The target is an HTH (helix-turn-helix) domain protein from Halobacteria, possibly one domain of a longer chain. The site is a mostly helical patch where acidic and hydrophobic side chains sit together.

Target sequence: MSELTRETEREILEILIAESPLGVMEIAKTAERHPITVDQTCARLHEKGYIHSRGRGRYEVTENGVRQI

The starting binder is a 125-residue nanobody: QVQLVESGGGSVQAGGSLRLSCAASGYLSDFKDAGWFRQAPGKEREGVAALDIEDGTTYYADSVKGRFTVSLDNAKNTVYLQMNSLKPEDTALYYCAARRVRMKNVLTPNTYVYWGQGTQVTVSA

Predicted structure:
Amino acid sequence: MSELTRETEREILEILIAESPLGVMEIAKTAERHPITVDQTCARLHEKGYIHSRGRGRYEVTENGVRQI
Amino acid sequence: QVQLVESGGGSVQAGGSLRLSCAASGYLSDFKDAGWFRQAPGKEREGVAALDIEDGTTYYADSVKGRFTVSLDNAKNTVYLQMNSLKPEDTALYYCAARRVRMKNVLTPNTYVYWGQGTQVTVSA
């Protein structure tokens, strides 16, 4: 996993800790990252159990996700 | 994991000065903003001073403008808060914090997720 990918994961977790729930487009705007990159990163974070879906394509951080920061 | 460790707190008489330091275990250049926050007993945590790490812009709460100066030493990976003309109402637990993503006002505490444990500043009349 590249350093940029790990950085993007941390950014997304920080955003969702501060403001949840959010969709990929809102996250991408805040993080200043391409939506495709954010979407792929959110999928990975979801797979790891660090975020979960709130429906309508929105995510929020889990307790395990908070512990990664 | 990033750790922030504050130091330099203590007791001082009104009109005195203190300099707080915040040493980071990771590179501060990985963050967008760093800042100082404080919490007095019975009050909510409030922003005191912050610094945009990329361009060096500083921000201050109205209550501390002209008295406090925030600065960054990249070589030492340390953020400082110089506090002059201290008043009893400056008595609080002072925290260093950092964030990777700009959200809302830079002095808004709940947009910061990396925090130190705090250093006590007590200003006696």
């Amino acid at each position: 996993m590249s350093e940029l990918t790990r950085e993007t994961e941390r950014e997304i977790l920080e955003i969702l800790i501060a403001e949840s729930p959010l969709g990929v487009m809102e996250i991408a705007k805040t993080a200043e990252r391409h939506p495709i990159t954010v979407d792929q990163t959110c999928a990975r974070l979801h797979e790891k159990g660090y975020i979960h879906s709130r429906g309508r394509g929105r995510y929020e951080v889990t307790e395990n996700g908070v512990r990664q920061i | 994991q990033v750790q922030l460790v504050e130091s330099g707190g203590g007791s001082v008489q009104a009109g005195g000065s203190l300099r707080l330091s915040c040493a980071a275990s990771g590179y501060l250049s990985d963050f967008k903003d760093a800042g100082w926050f404080r919490q007095a007993p019975g009050k909510e945590r409030e922003g005191v001073a912050a610094l945009d790490i990329e361009d060096g812009t500083t921000y201050y709460a109205d209550s501390v403008k002209g008295r406090f100066t925030v600065s960054l030493d990249n070589a030492k990976n340390t953020v400082y808060l110089q506090m002059n003309s201290l008043k009893p109402e400056d008595t609080a637990l002072y925290y260093c914090a950092a964030r990777r993503v700009r959200m809302k006002n830079v002095l808004t505490p709940n947009t910061y997720v990396y925090w130190g444990q705090g250093t006590q500043v007590t200003v006696s009349a």

Numbering is sequential along each chain, not an antibody scheme. All structures and binding outcomes here are computed, and none has been measured.

The target's helices contribute R10, E11, E14, I15, I17, A18 and T30, and its loops add E19, E32 and I69. The nanobody meets them with CDR3. Its R100 forms a salt bridge and a backbone hydrogen bond with target E14, while V101, M103, V113 and Y114 pack against the surrounding surface. This is the initial baseline. All mutations are in the binder, in CDR3 unless noted.

With R100S and Y114W, predicted association with the target deteriorates. The model cannot place this variant reliably. Serine is too short and neutral to reproduce R100's salt bridge, and tryptophan lacks the hydroxyl of Y114, which hydrogen-bonds to target E14. Both may weaken the hold on that glutamate.

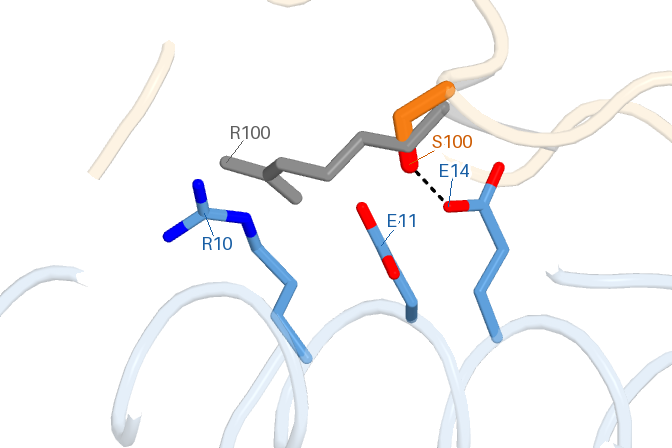
R100S near target R10, E11 and E14, with the old side chain gray, the new one orange and target residues blue. Throughout, dashed lines are the polar contacts of just the one model drawn; the text counts only contacts that most of the models share.

The R100Q, R102H, N110L, Y114W variant is predicted to bind more weakly than the baseline, and its pose is uncertain. Binder R102 and N110 only graze target T30 and A18, respectively. The likelier problem is that both of E14's main partners change again, though removing two positive charges beside an acidic patch could also hurt.

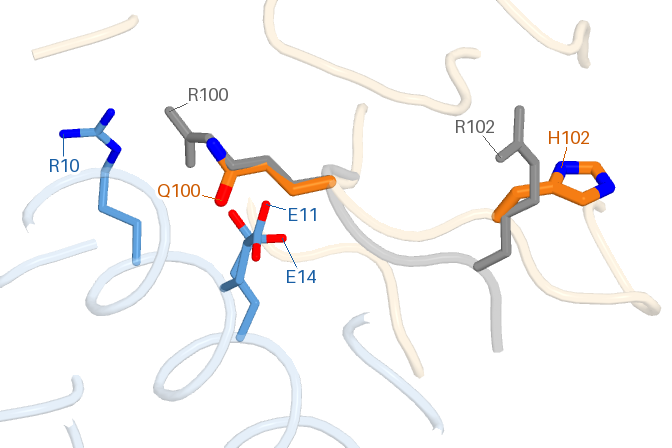
R100Q and R102H overlaid on the baseline pose, with target R10, E11 and E14.

For R99K with Y114Q, modelled engagement likely fades. No dependable pose emerges. Lysine keeps the charge at a position that only brushes target E14, so I suspect Y114Q more. Glutamine can hydrogen-bond, but it lacks the ring that lies against target E14 and I69.

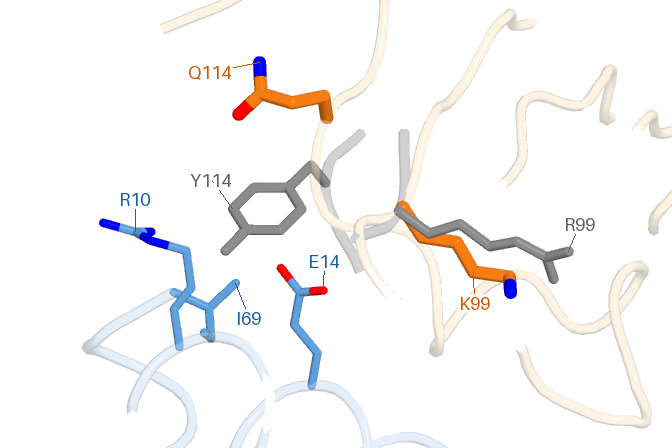
Y114Q and R99K with target R10, E14 and I69.

With R99H and V113W, association is expected to worsen. Binder V113 nestles against target E14, I17 and I69, where a tryptophan may simply be too big. With no trustworthy pose and R99 changing too, crowding remains a guess.

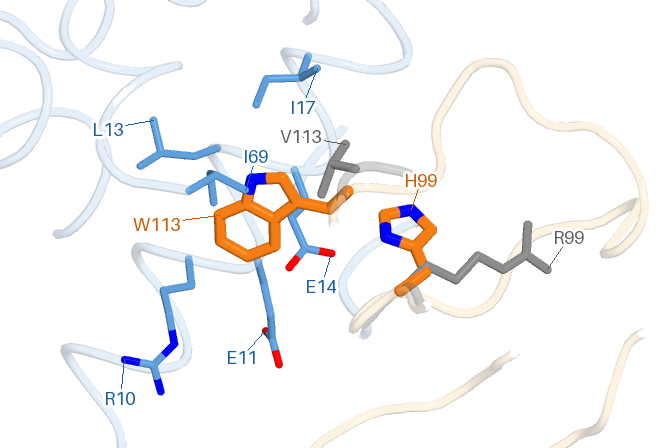
V113W and R99H overlaid on the baseline pose, with target residues including E14, I17 and I69.

The M103G, P109D variant comes out as a weaker predicted binder than the baseline, without a settled pose. Glycine removes the side chain covering target I15, A18 and T30, which probably costs hydrophobic burial. Binder P109 has no consistent target contact, but replacing it could loosen the loop while adding an acid to face an acidic surface.

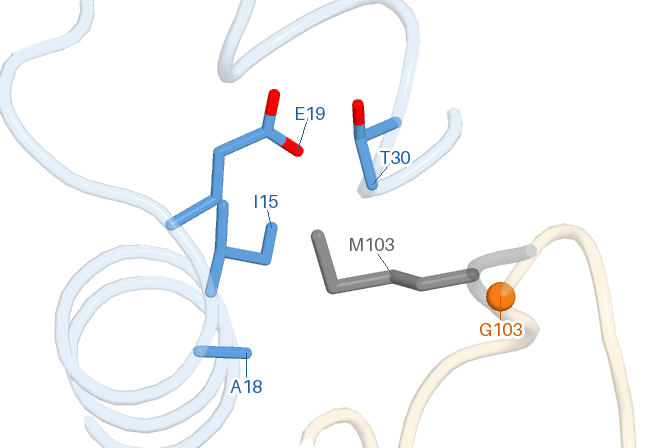
M103G overlaid on the baseline pose, with target I15, A18, E19 and T30.

With R100H and V106I, engagement likely intensifies in the prediction. The old arginine paired with target E14 but also put a positive charge beside target R10. Histidine gives up the salt bridge, keeps the packing and the backbone bond to E14, and hydrogen-bonds to both residues. A mostly neutral ring that can donate and accept plausibly suits this mixed-charge spot. Position 106 makes no lasting contact before or after, though an indirect contribution is possible. Both mutations enter the baseline.

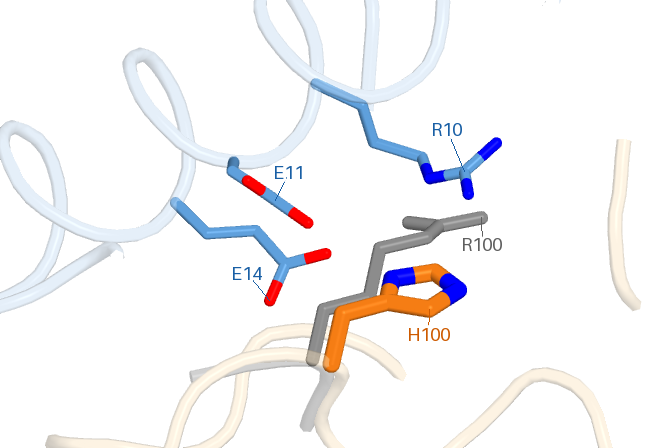
R100H with target R10, E11 and E14.

Add R102P and N110K, and computed association drops sharply, leaving no reliable pose. The original residues make only glancing contact with target T30 and A18, so lost contacts explain little. Proline removes a charge and restricts the backbone between binder V101 and M103, which might displace both.

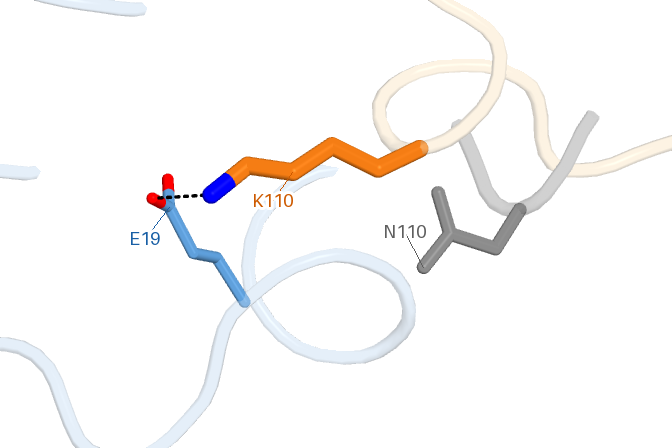
N110K with target E19.

Against the baseline, the H100Q, V113Y variant is predicted to be a much weaker binder. Its placement is unresolved. Glutamine is polar but may not reproduce histidine's fit between target R10 and E14, while tyrosine puts another large ring where valine meets target I17 and I69.

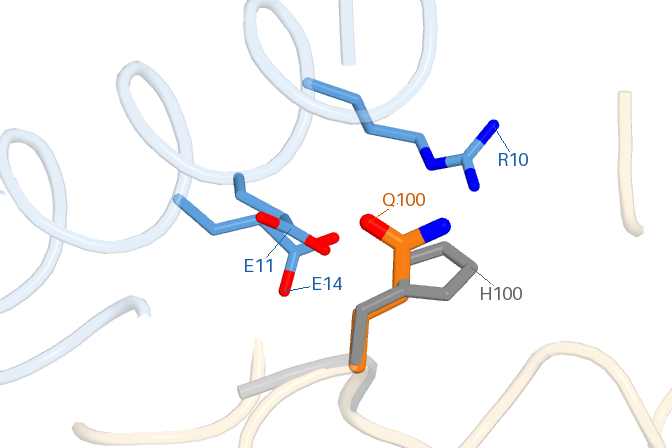
H100Q overlaid on the baseline pose, with target R10, E11 and E14.

Combining D33L in CDR1 with R99T, M103F and N110K likely strengthens modelled engagement. Where R99 only skimmed target E14, threonine makes a hydrogen bond. Phenylalanine keeps methionine's contacts with target I15, A18 and T30 and also reaches E19, suggesting that a broad ring suits this patch. Position 33 stays off the interface, and position 110 still just grazes target A18. No single mutation can take the credit, but N110K is evidently tolerated here, which points suspicion at R102P in the earlier pair. All four join the baseline.

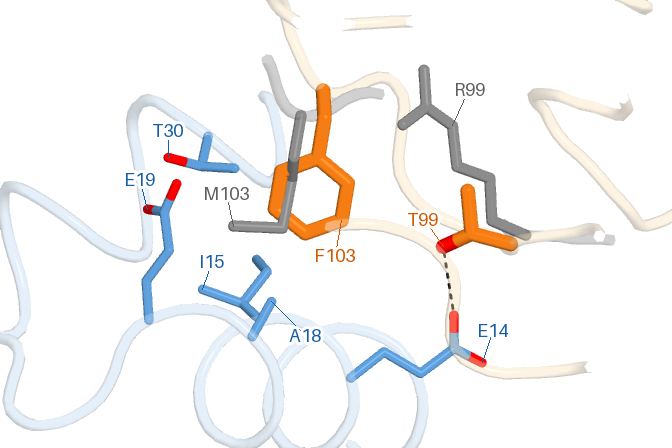
M103F and R99T with target E14, I15, A18, E19 and T30.

With H100Y, V101A, R102K and F103L, predicted association deteriorates badly and no clear pose survives. Alanine offers less surface than V101 to target E11 and I15, leucine is smaller than F103, and tyrosine may not fit histidine's place at target E14. Binder R102 now has only a faint contact with target E32.

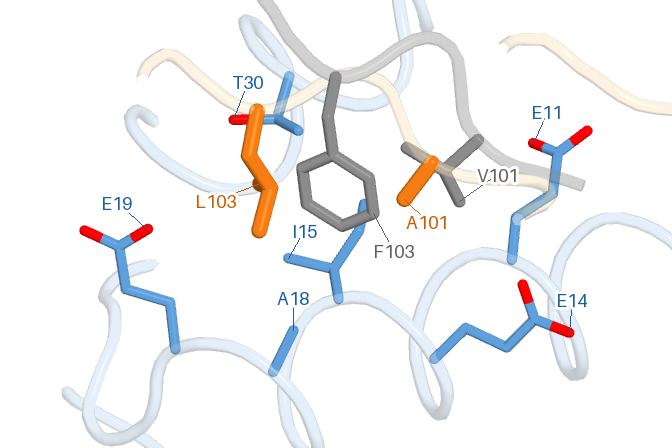
F103L and V101A with target residues including E11, I15, A18 and T30.

The variant with K32E in CDR1 plus V101T, R102L and V113A is expected to bind far more weakly than the baseline. The model finds no convincing pose. Binder K32 and R102 lie near target E11 and E32, respectively, so the charge changes look unfavorable. One packing valine also turns polar and the other shrinks, potentially weakening contact with target I15 and I17.

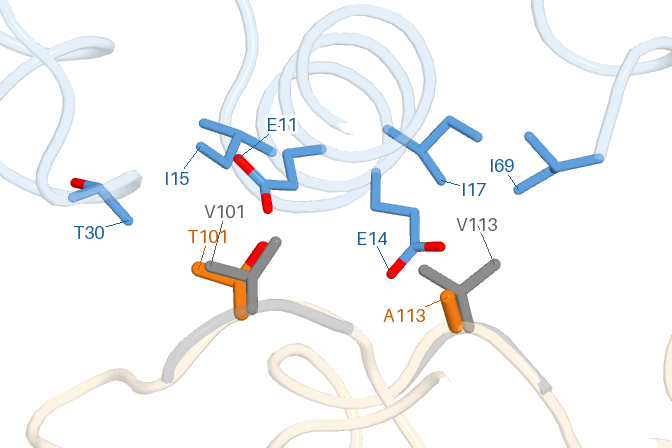
V101T and V113A overlaid on the baseline pose, with target residues including I15, I17 and I69.

For R102K with T111R, computed engagement likely fades a great deal. Yet R111 gains a salt bridge to target E19, where threonine merely brushed A18, and position 102 just trades a slight contact with target E32 for one with T30. These contacts don't explain the loss, but they show that a new salt bridge is no guarantee of a better prediction.

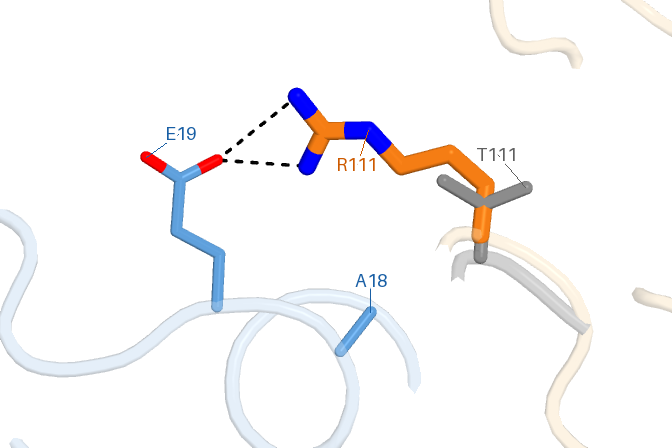
T111R with target A18 and E19.

With R102K and Y114I, association again worsens steeply in the model, this time without a credible pose. Isoleucine cannot make tyrosine's hydrogen bond to target E14 and offers a different shape to I69. R102K also appears in the previous design, however, so Y114I may not be solely responsible.

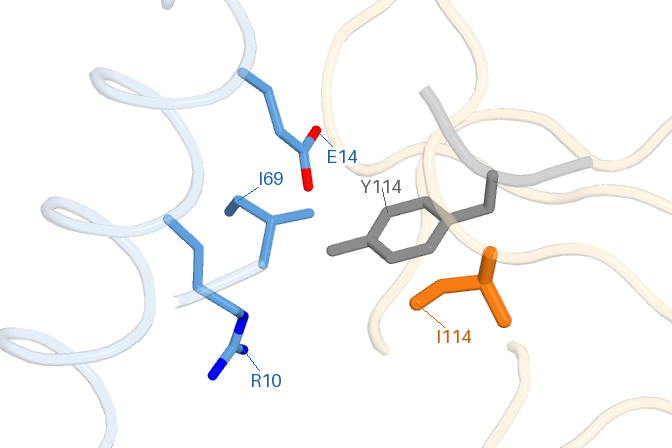
Y114I with target R10, E14 and I69.

The V101T, K110R variant is a far weaker predicted binder than the baseline, and its pose is undetermined. Both mutations look conservative. Threonine matches valine's shape, though, while bringing a hydroxyl to the contact with target E11 and I15, which may be costly to bury. Arginine keeps the charge near target A18, but its bulkier tip could matter too.

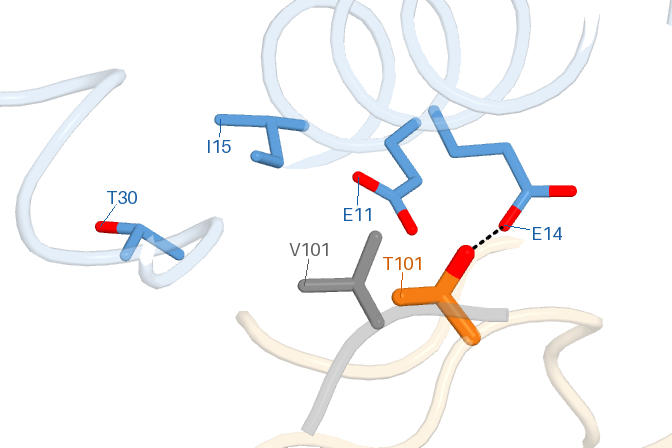
V101T with target E11, E14, I15 and T30.

Given V101I, R102G, F103L and K110D, predicted engagement falls away sharply. With no firm pose, the causes are speculative. Isoleucine may crowd target I15, leucine loses the aromatic surface over target A18 and T30, and glycine makes the loop more flexible. CDR3 also becomes considerably more negative beside the target's glutamates.

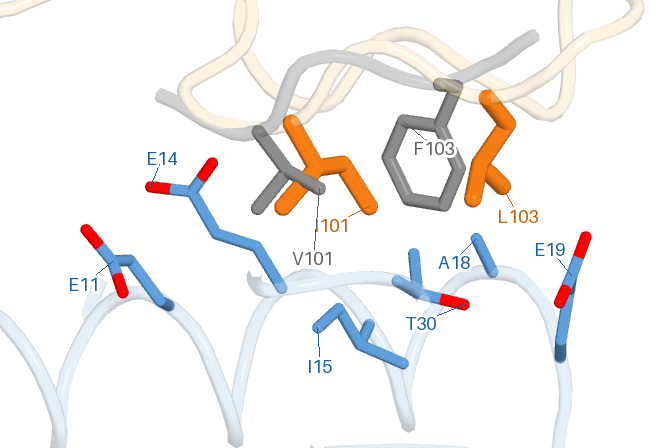
F103L and V101I overlaid on the baseline pose, with target residues including I15, A18 and T30.

With H100Y, R102N, K110L and V113T, association is expected to deteriorate greatly, and the binder has no well-defined placement. Tyrosine again replaces the histidine bonded to target E14, threonine brings polarity against target I17 and I69, and two peripheral positive charges disappear. Any of these could contribute.

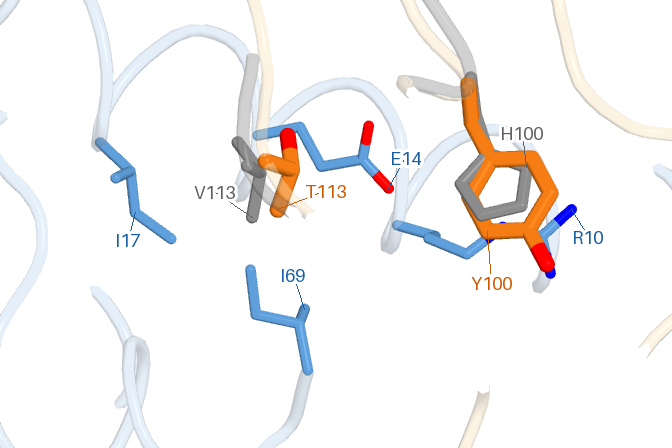
H100Y and V113T overlaid on the baseline pose, with target R10, E14, I17 and I69.

The variant with L28I in CDR1 and T111N is predicted to bind more strongly than the baseline. Position 28 has no regular target contact either way, and N111 grazes target A18 just as threonine did. The new interaction is next door, where binder K110 now hydrogen-bonds to the backbone of A18. A small adjustment of the loop may allow this, though either mutation could be responsible. Both are carried into the baseline.

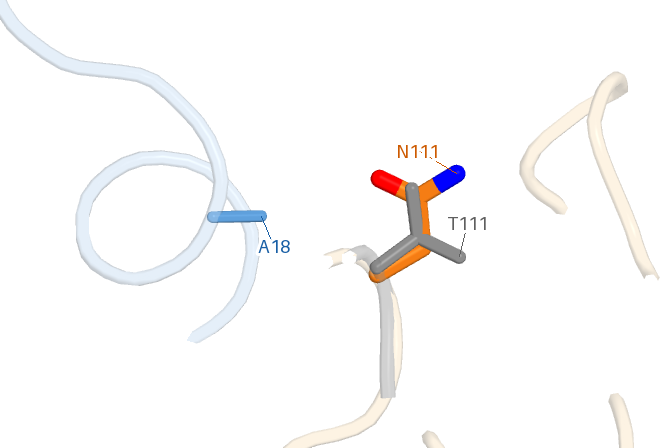
T111N with target A18.

For I28L in CDR1 with T99R, H100N and K110N, modelled engagement likely fades severely, and no reliable pose is found. Three of these restore starting residues. The mutations replace T99 and H100, which bond to target E14, and K110, which bonds to A18, so the polar network is probably disrupted at several points.

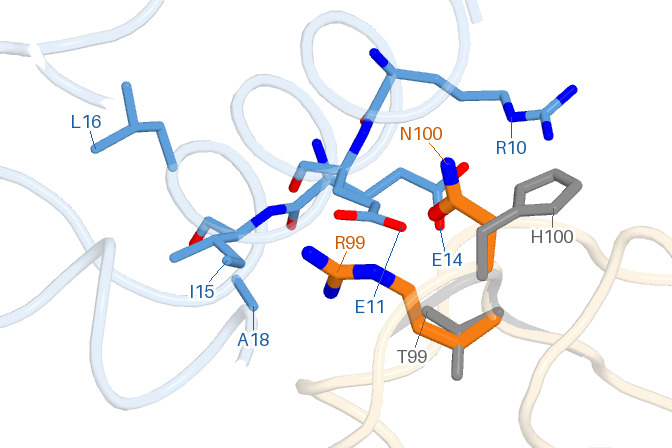
H100N and T99R overlaid on the baseline pose, with target residues including R10, E14 and A18.

The best design overall carries L28I, D33L, R99T, R100H, M103F, V106I, N110K and T111N. It is predicted to bind far better than the starting nanobody, with moderate confidence in the modelled interface.

Final sequence: QVQLVESGGGSVQAGGSLRLSCAASGYISDFKLAGWFRQAPGKEREGVAALDIEDGTTYYADSVKGRFTVSLDNAKNTVYLQMNSLKPEDTALYYCAATHVRFKNILTPKNYVYWGQGTQVTVSA

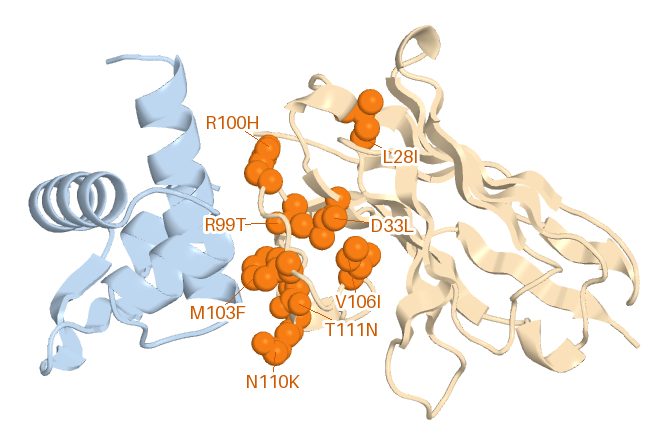
The final complex, with the target pale blue, the binder pale orange and side chains that differ from the start as orange spheres.

The predictions favor a CDR3 that surrounds target E14 with largely uncharged hydrogen-bonding partners: a small hydroxyl at binder position 99, tyrosine at 114, and histidine at 100, which also bonds to target R10. Around these, they favor compact valines at 101, against target E11 and I15, and at 113, against target E14, I17 and I69. An aromatic ring at 103 covers target I15, A18 and T30, and lysine at 110 reaches the backbone of A18.

They disfavor designs that resize either valine or make it polar, shrink position 103, replace H100 or Y114, or add acidic residues. R102 also looks worth keeping despite its slight contact, since every design that changes it scores as a weaker predicted binder. All these mutations were made in combination, so the overall pattern is better supported than the rule for any one position.